Side-chain replacements in a nanobody against a bacterial plasmid stabilization protein

A tyrosine, the only aromatic residue of the site, lay on a strand beside a largely helical surface of the target, a bacterial plasmid stabilization system protein. The helices contributed leucines and alanines along with arginines, amides and acidic side chains.

Target sequence: MERVSYHRLARRELNEAAQYYESESPCLGAAFLDEVEHCTQAIANFPEAAPLITETIRRRLLLRFPYALLYTIKSDRVRVLAVMNLKRRPMYWVGRE

Starting nanobody (VHH): QLQLVESGGGLVQAGGSLRLSCTASGFTITMGWFRQGPGKEREFVASISRIDGTPYYADSVKGRFTISRDNAKNTLYLQMNSLKSEDTAVYYCATSNLWPESPTDPNEFPYWGKGTRVTVSS

Predicted starting complex, target first:
């Protein structure tokens, strides 16, 4: 199991999404966070399972929400670079480490 | 409104152990423990995020206390081992509905429990 860390802007994106969903319906933000947590655990257990979308960045889709975790594998950890809303422009996360 | 209910405090001899719990009645991302000893200001003890499970500890408790969280029950735990008289305090559960930059800063935690008293006798 690899250590996982989140980029500062990925944490911001997670906060915004969770608050949005909870404001839409009670418990919906909590459901979103449950999926993110499970995806984070899956990434820690099987970091190479999700497909590459660049030479170094992998994308793991959430099941019930239009979001993906974008991450890269570092020598000592897995780093989540974005909690990406799939309905927005791609590539805004380029340059994150 | 979000409510926090702490339990598990009590009297214990030095070297002993206690386990505190705190159940939240609402949406939380970061939960933590703070304490206030007699005549002292409130201080950080430990915190944890539901997302990556990364724990943070005050230096004074590192290696002796373990923070954990059961997300299904929305419950925070603090396992306190090797207790010392200086651990005597009222322990407060605190939460945030955000993943903060400073998970040890009490100003990042808008919601607080009423506290549970821990007394460590020698």

All structures and outcomes here were computed, and none was tested by experiment. Residues are numbered sequentially along each chain, without an antibody numbering scheme. Each mutant was made from, and compared with, the best design so far, called the template.

In the starting model, binder Phe27 and Ile29 in CDR1, and Arg50 and Ile51 in CDR2, gathered around target Leu33. Ile51 also reached the tyrosine, target Tyr6. The binder's CDR3 ran along the helix bearing target Arg8, Arg11, Leu14, Asn15 and Gln19.

1. W99Q ranked worse than the starting design, which remained the template. Binder Trp99, in CDR3, had rested against target Tyr6, Arg11 and Leu14 and made a backbone hydrogen bond to Asn15. With glutamine, the nanobody could not be placed reliably, probably because a small, flexible amide could not cover the surface that the indole had buried.

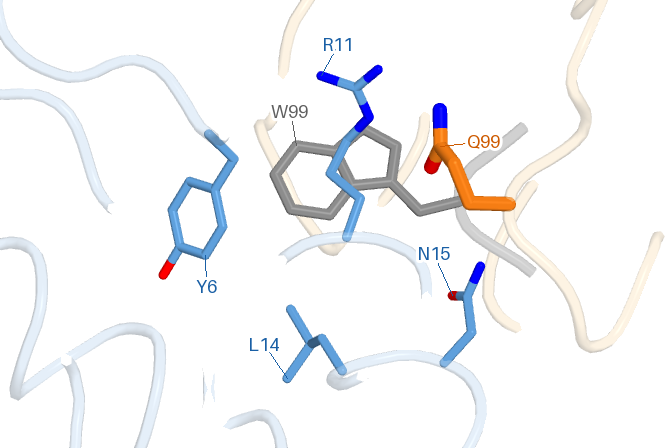
W99Q beside target Tyr6, Arg11, Leu14 and Asn15, with the old side chain in gray, the new one in orange and target residues in blue. Each close-up shows one of several predicted models, with close polar atoms joined by dashes; the description keeps to bonds found in a majority of the models.

2. D52A increased predicted affinity and became the template. Binder Asp52, in CDR2, had only grazed target Val4, whereas alanine made a backbone hydrogen bond to target Glu37. Binder Ile51 gained contact with target Val36 and Glu37, and binder Arg50 replaced Phe27 against target Ala30, while the binder's framework Asn71 lost its hydrogen bond to Glu37. Removing a negative charge near that glutamate may have let the loop settle closer.

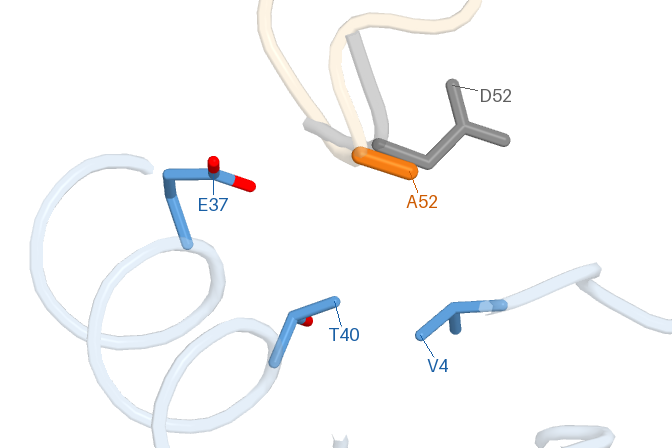
D52A with target Val4, Glu37 and Thr40.

3. I29Y scored far below the template. Binder Ile29 had leaned on target Leu33, and tyrosine kept that contact while reaching Leu14. However, binder Phe27 left target Glu22 and Gly29 and took Ala30 back from binder Arg50, and the bond from binder Asn71 to target Glu37 returned. The larger ring seemed to gain its reach by displacing its neighbours.

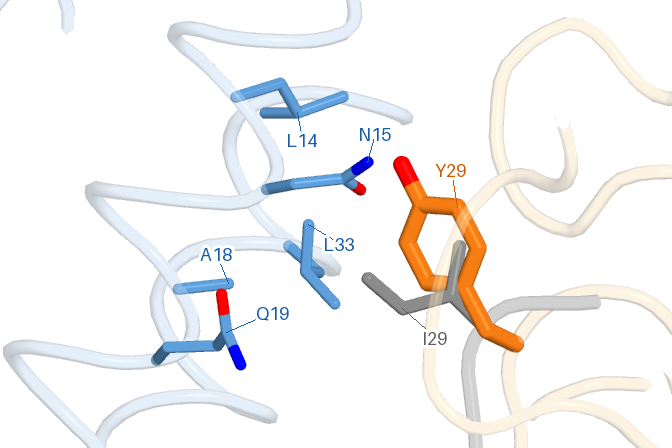
I29Y among target Leu14, Asn15, Ala18, Gln19 and Leu33.

4. N97G left the ranking about the same and was not carried forward. Binder Asn97 had hydrogen-bonded to target Gln19 through both backbone and side chain, while glycine made no lasting contact. Binder Phe27 also lost target Glu22, and binder Arg50 lost target Ala30. These interactions apparently mattered little, as can happen with hydrogen bonds that water readily replaces.

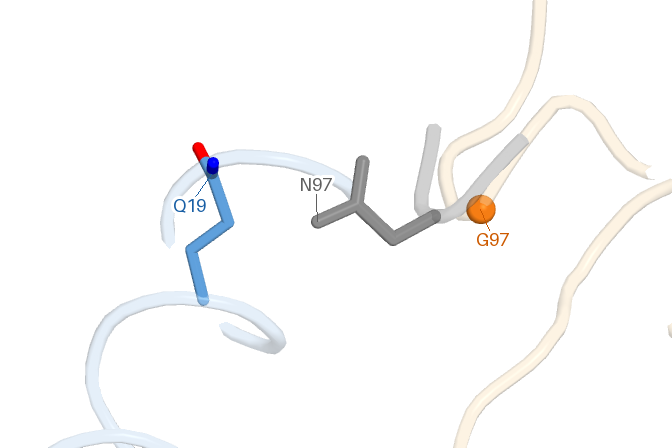
N97G next to target Gln19.

5. With F27Y/R50I/I51F, predicted affinity decreased sharply. Binder Phe27 had covered target Ala18, Glu22, Gly29 and Leu33, and binder Arg50 had lain across target Ala30 and Leu33, forming a salt bridge with Asp34. Binder Ile51 had fitted among target Tyr6, Leu14, Leu33, Val36 and Glu37. The mutant gave no dependable binding geometry. An added hydroxyl, a lost charge or crowding could each have contributed, but their effects were not separated.

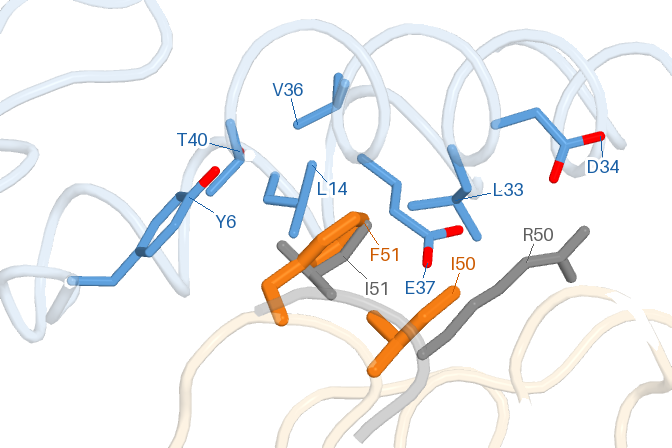
I51F and R50I with target Tyr6, Leu14, Leu33, Asp34, Val36 and Glu37.

6. W99A ranked far worse, and the template was kept. Alanine left only a methyl group where the binder's indole had spanned target Tyr6, Arg11 and Leu14, and the nanobody's position became uncertain. Since alanine introduced no polar group, the likely cause was the missing ring.

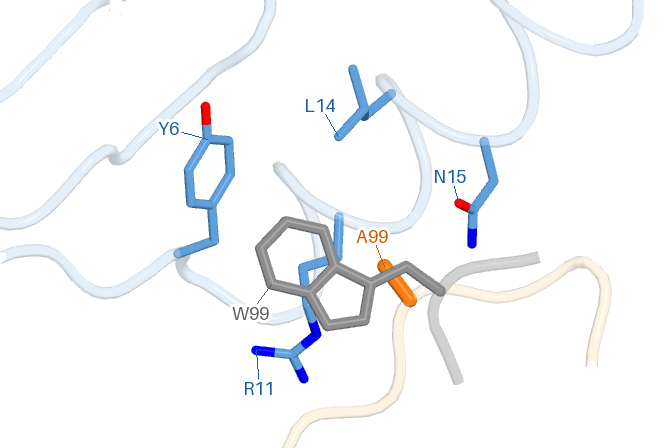
W99A against target Tyr6, Arg11, Leu14 and Asn15.

7. W99E also scored far below the template. In principle, glutamate on the binder could have paired with target Arg11, but no convincing complex emerged. A complementary charge was apparently no substitute for broad packing against that arginine and the nearby Tyr6 and Leu14.

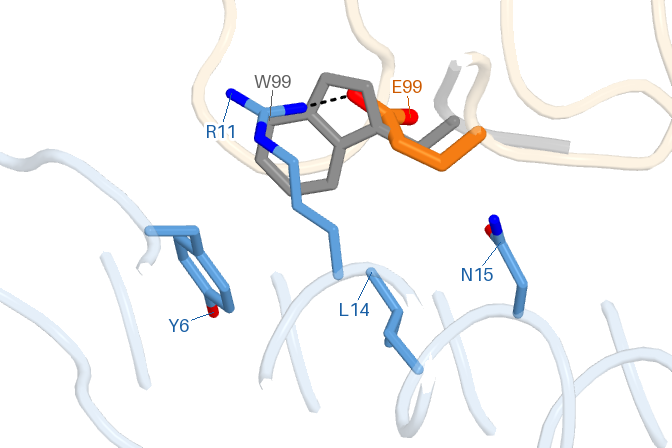
W99E with target Tyr6, Arg11, Leu14 and Asn15.

8. F27Y/I51E/T54S greatly decreased predicted affinity. The mutant could not be positioned with confidence, leaving only the old contacts to interpret. Binder Ile51 had occupied a mostly hydrophobic patch beside target Glu37, a plausibly hostile place for a carboxylate. Binder Phe27 had lain against the target helices, and binder Thr54 had merely brushed target Glu2 and Val4. F27Y also occurred in mutant 5, but never alone, so its share remained unknown.

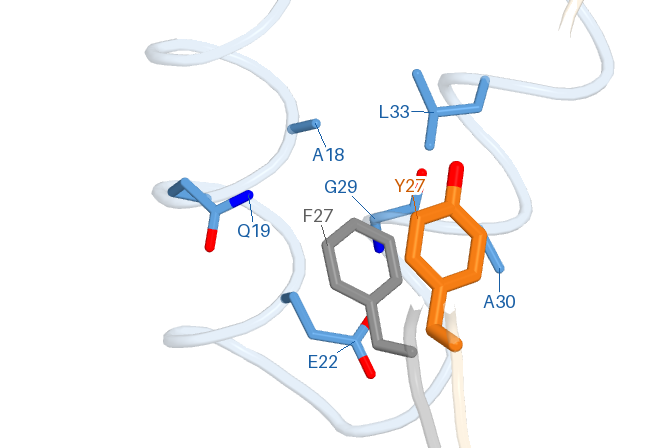
F27Y, with the mutant laid onto the template's pose, near target Ala18, Glu22, Gly29, Ala30 and Leu33.

9. A52I ranked worse, so alanine stayed. The binder's new isoleucine met target Val4 and Tyr6, but the backbone hydrogen bond to target Glu37 disappeared. Binder Ile51 lost contact with that glutamate too, as did binder Arg50 with target Ala30. The branched side chain may have propped CDR2 away from the helix.

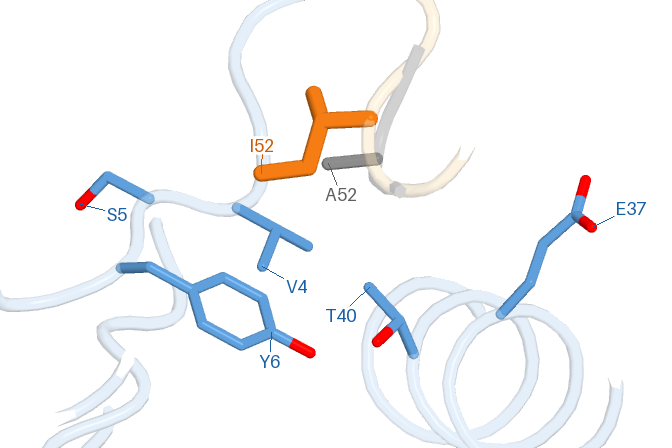
A52I beside target Val4, Ser5, Tyr6, Glu37 and Thr40.

10. P100L scored above the template and was carried forward along with D52A. Proline and leucine at this CDR3 position both only skimmed target Arg11, although binder Phe27 regained target Ala30. The contacts did not readily explain the gain. Releasing proline's backbone constraint might have helped the loop around binder Trp99 to seat.

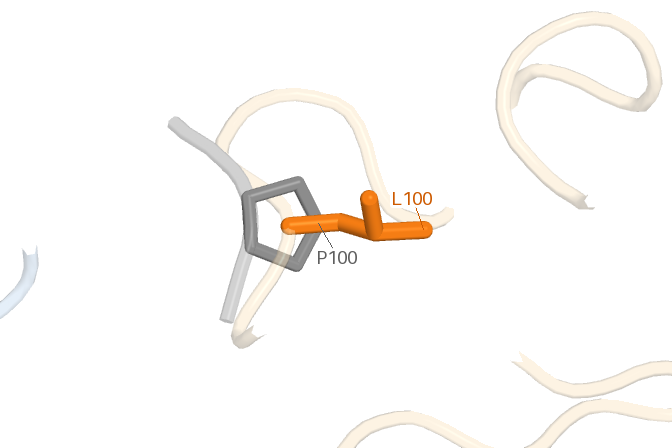
P100L, with no target residue close enough to be drawn.

11. For A52S, predicted affinity decreased, and the template was retained. Serine made only glancing contact with target Glu2 and lacked alanine's backbone hydrogen bond to target Glu37, while binder Phe27 lost target Ala18. Aspartate, isoleucine and serine had now all lacked this bond and ranked below alanine, suggesting that a small nonpolar side chain best positioned the backbone.

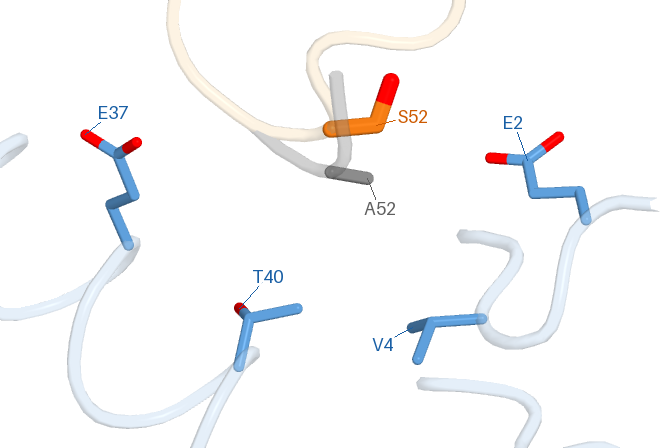
A52S with target Glu2, Val4, Glu37 and Thr40.

12. I51V/N97K/E101D ranked better, and all three replacements entered the template. Binder Val51 kept target Tyr6 and Leu14 but gave up isoleucine's contacts with Leu33, Val36 and Glu37. Binder Lys97 retained the backbone hydrogen bond to target Gln19 without asparagine's side-chain bond. Binder Glu101, paired with target Arg11 at the start, had by now only rested against target Arg8, and aspartate restored the salt bridge to Arg11. That bridge was a plausible source of the gain, although no replacement was tested alone.

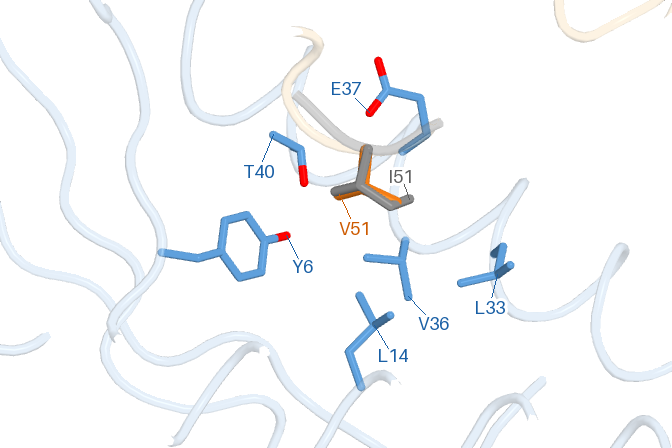
I51V among target Tyr6, Leu14, Leu33, Val36, Glu37 and Thr40.

13. R50W scored below the new template. Binder Arg50 had touched target Leu33 and formed a salt bridge with Asp34. Tryptophan covered target Ala30, Leu33 and Asp34 and hydrogen-bonded to the aspartate. In addition, binder Val51 reached target Val36, and binder Thr54 hydrogen-bonded to target Glu2. The extra contacts apparently did not compensate for the lost charge pair.

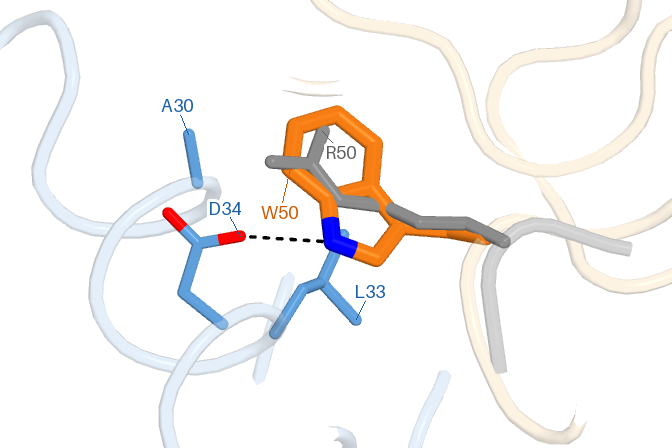
R50W against target Ala30, Leu33 and Asp34.

14. Y56S/W99N/D101Y ranked far worse and was set aside. No trustworthy arrangement of the complex was obtained. Binder Tyr56 had made no persistent target contact, but the other replacements removed both the indole lying on target Tyr6, Arg11 and Leu14 and the carboxylate paired with Arg11. The earlier single mutants made loss of binder Trp99 a likely contributor, without clearing the other two changes.

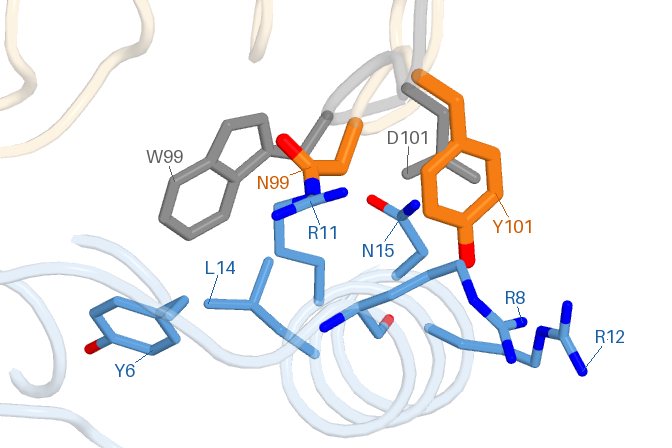
W99N and D101Y, with the mutant laid onto the template's pose, near target Tyr6, Arg8, Arg11, Arg12, Leu14 and Asn15.

15. R50H/L98F/D101I brought a large decrease in predicted affinity. Binder His50 stayed on target Leu33 but offered Asp34 a hydrogen bond in place of the salt bridge. Binder Phe98 met target Asn15 and Gln19 as leucine had, while binder Ile101 rested on target Arg8 and could not pair with Arg11. Although binder Val51 gained target Leu33 and Val36, losing both salt bridges may have counted for more. A cost from the bulkier Phe98 could not be excluded.

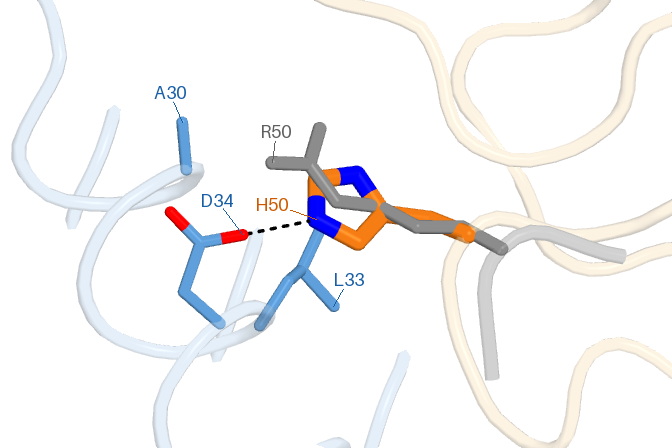
R50H beside target Ala30, Leu33 and Asp34.

16. T54Q scored about level with the template, which was kept. Binder Thr54 had lain against Glu2 in a target loop, whereas glutamine found no consistent partner. This peripheral contact seemed to contribute little.

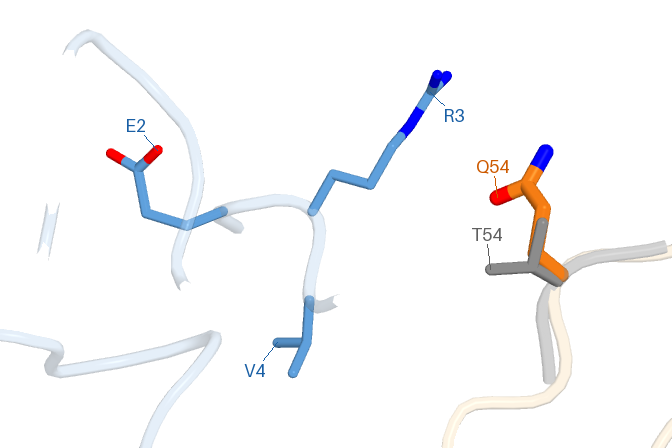
T54Q with target Glu2, Arg3 and Val4.

The best design overall was mutant 12, which carried I51V/D52A/N97K/P100L/E101D relative to the start. It ranked far better than the starting nanobody, and its interface was predicted with confidence.

Final nanobody: QLQLVESGGGLVQAGGSLRLSCTASGFTITMGWFRQGPGKEREFVASISRVAGTPYYADSVKGRFTISRDNAKNTLYLQMNSLKSEDTAVYYCATSKLWLDSPTDPNEFPYWGKGTRVTVSS

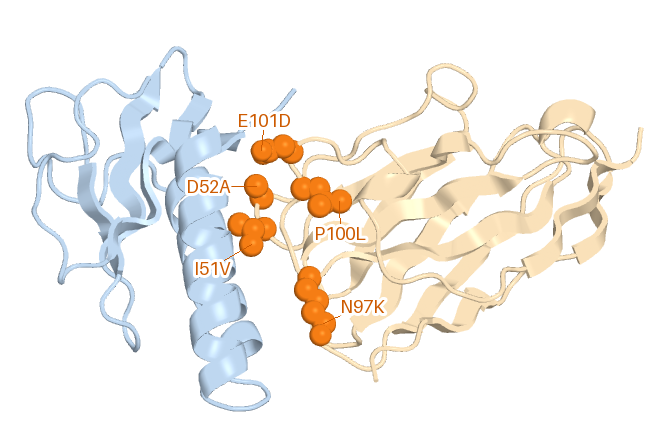
The whole final complex, with the target in pale blue, the binder in pale orange and side chains that differ from the start as orange spheres.

Taken together, the predictions favored a hydrophobic centre flanked by complementary charges. The clearest preference was for tryptophan at binder position 99, covering target Tyr6, Arg11 and Leu14. An aliphatic residue at binder position 51, valine or isoleucine, shared the tyrosine and leucine, while binder Phe27 and Ile29 covered target Leu33. At the edges, binder Arg50 paired with target Asp34 and binder Asp101 with target Arg11. The evidence for binder positions 27, 51 and 101, and for Leu98 against target Asn15 and Gln19, came only from combined replacements.

Elsewhere on the binder, the predictions favored alanine at 52, with its backbone hydrogen bond to target Glu37, and leucine over proline at 100, while positions 54 and 97 appeared tolerant. They argued against small or polar substitutes for Trp99, tyrosine at 29, an acidic, polar or bulky side chain at 52, and giving up a salt bridge in exchange for more packing.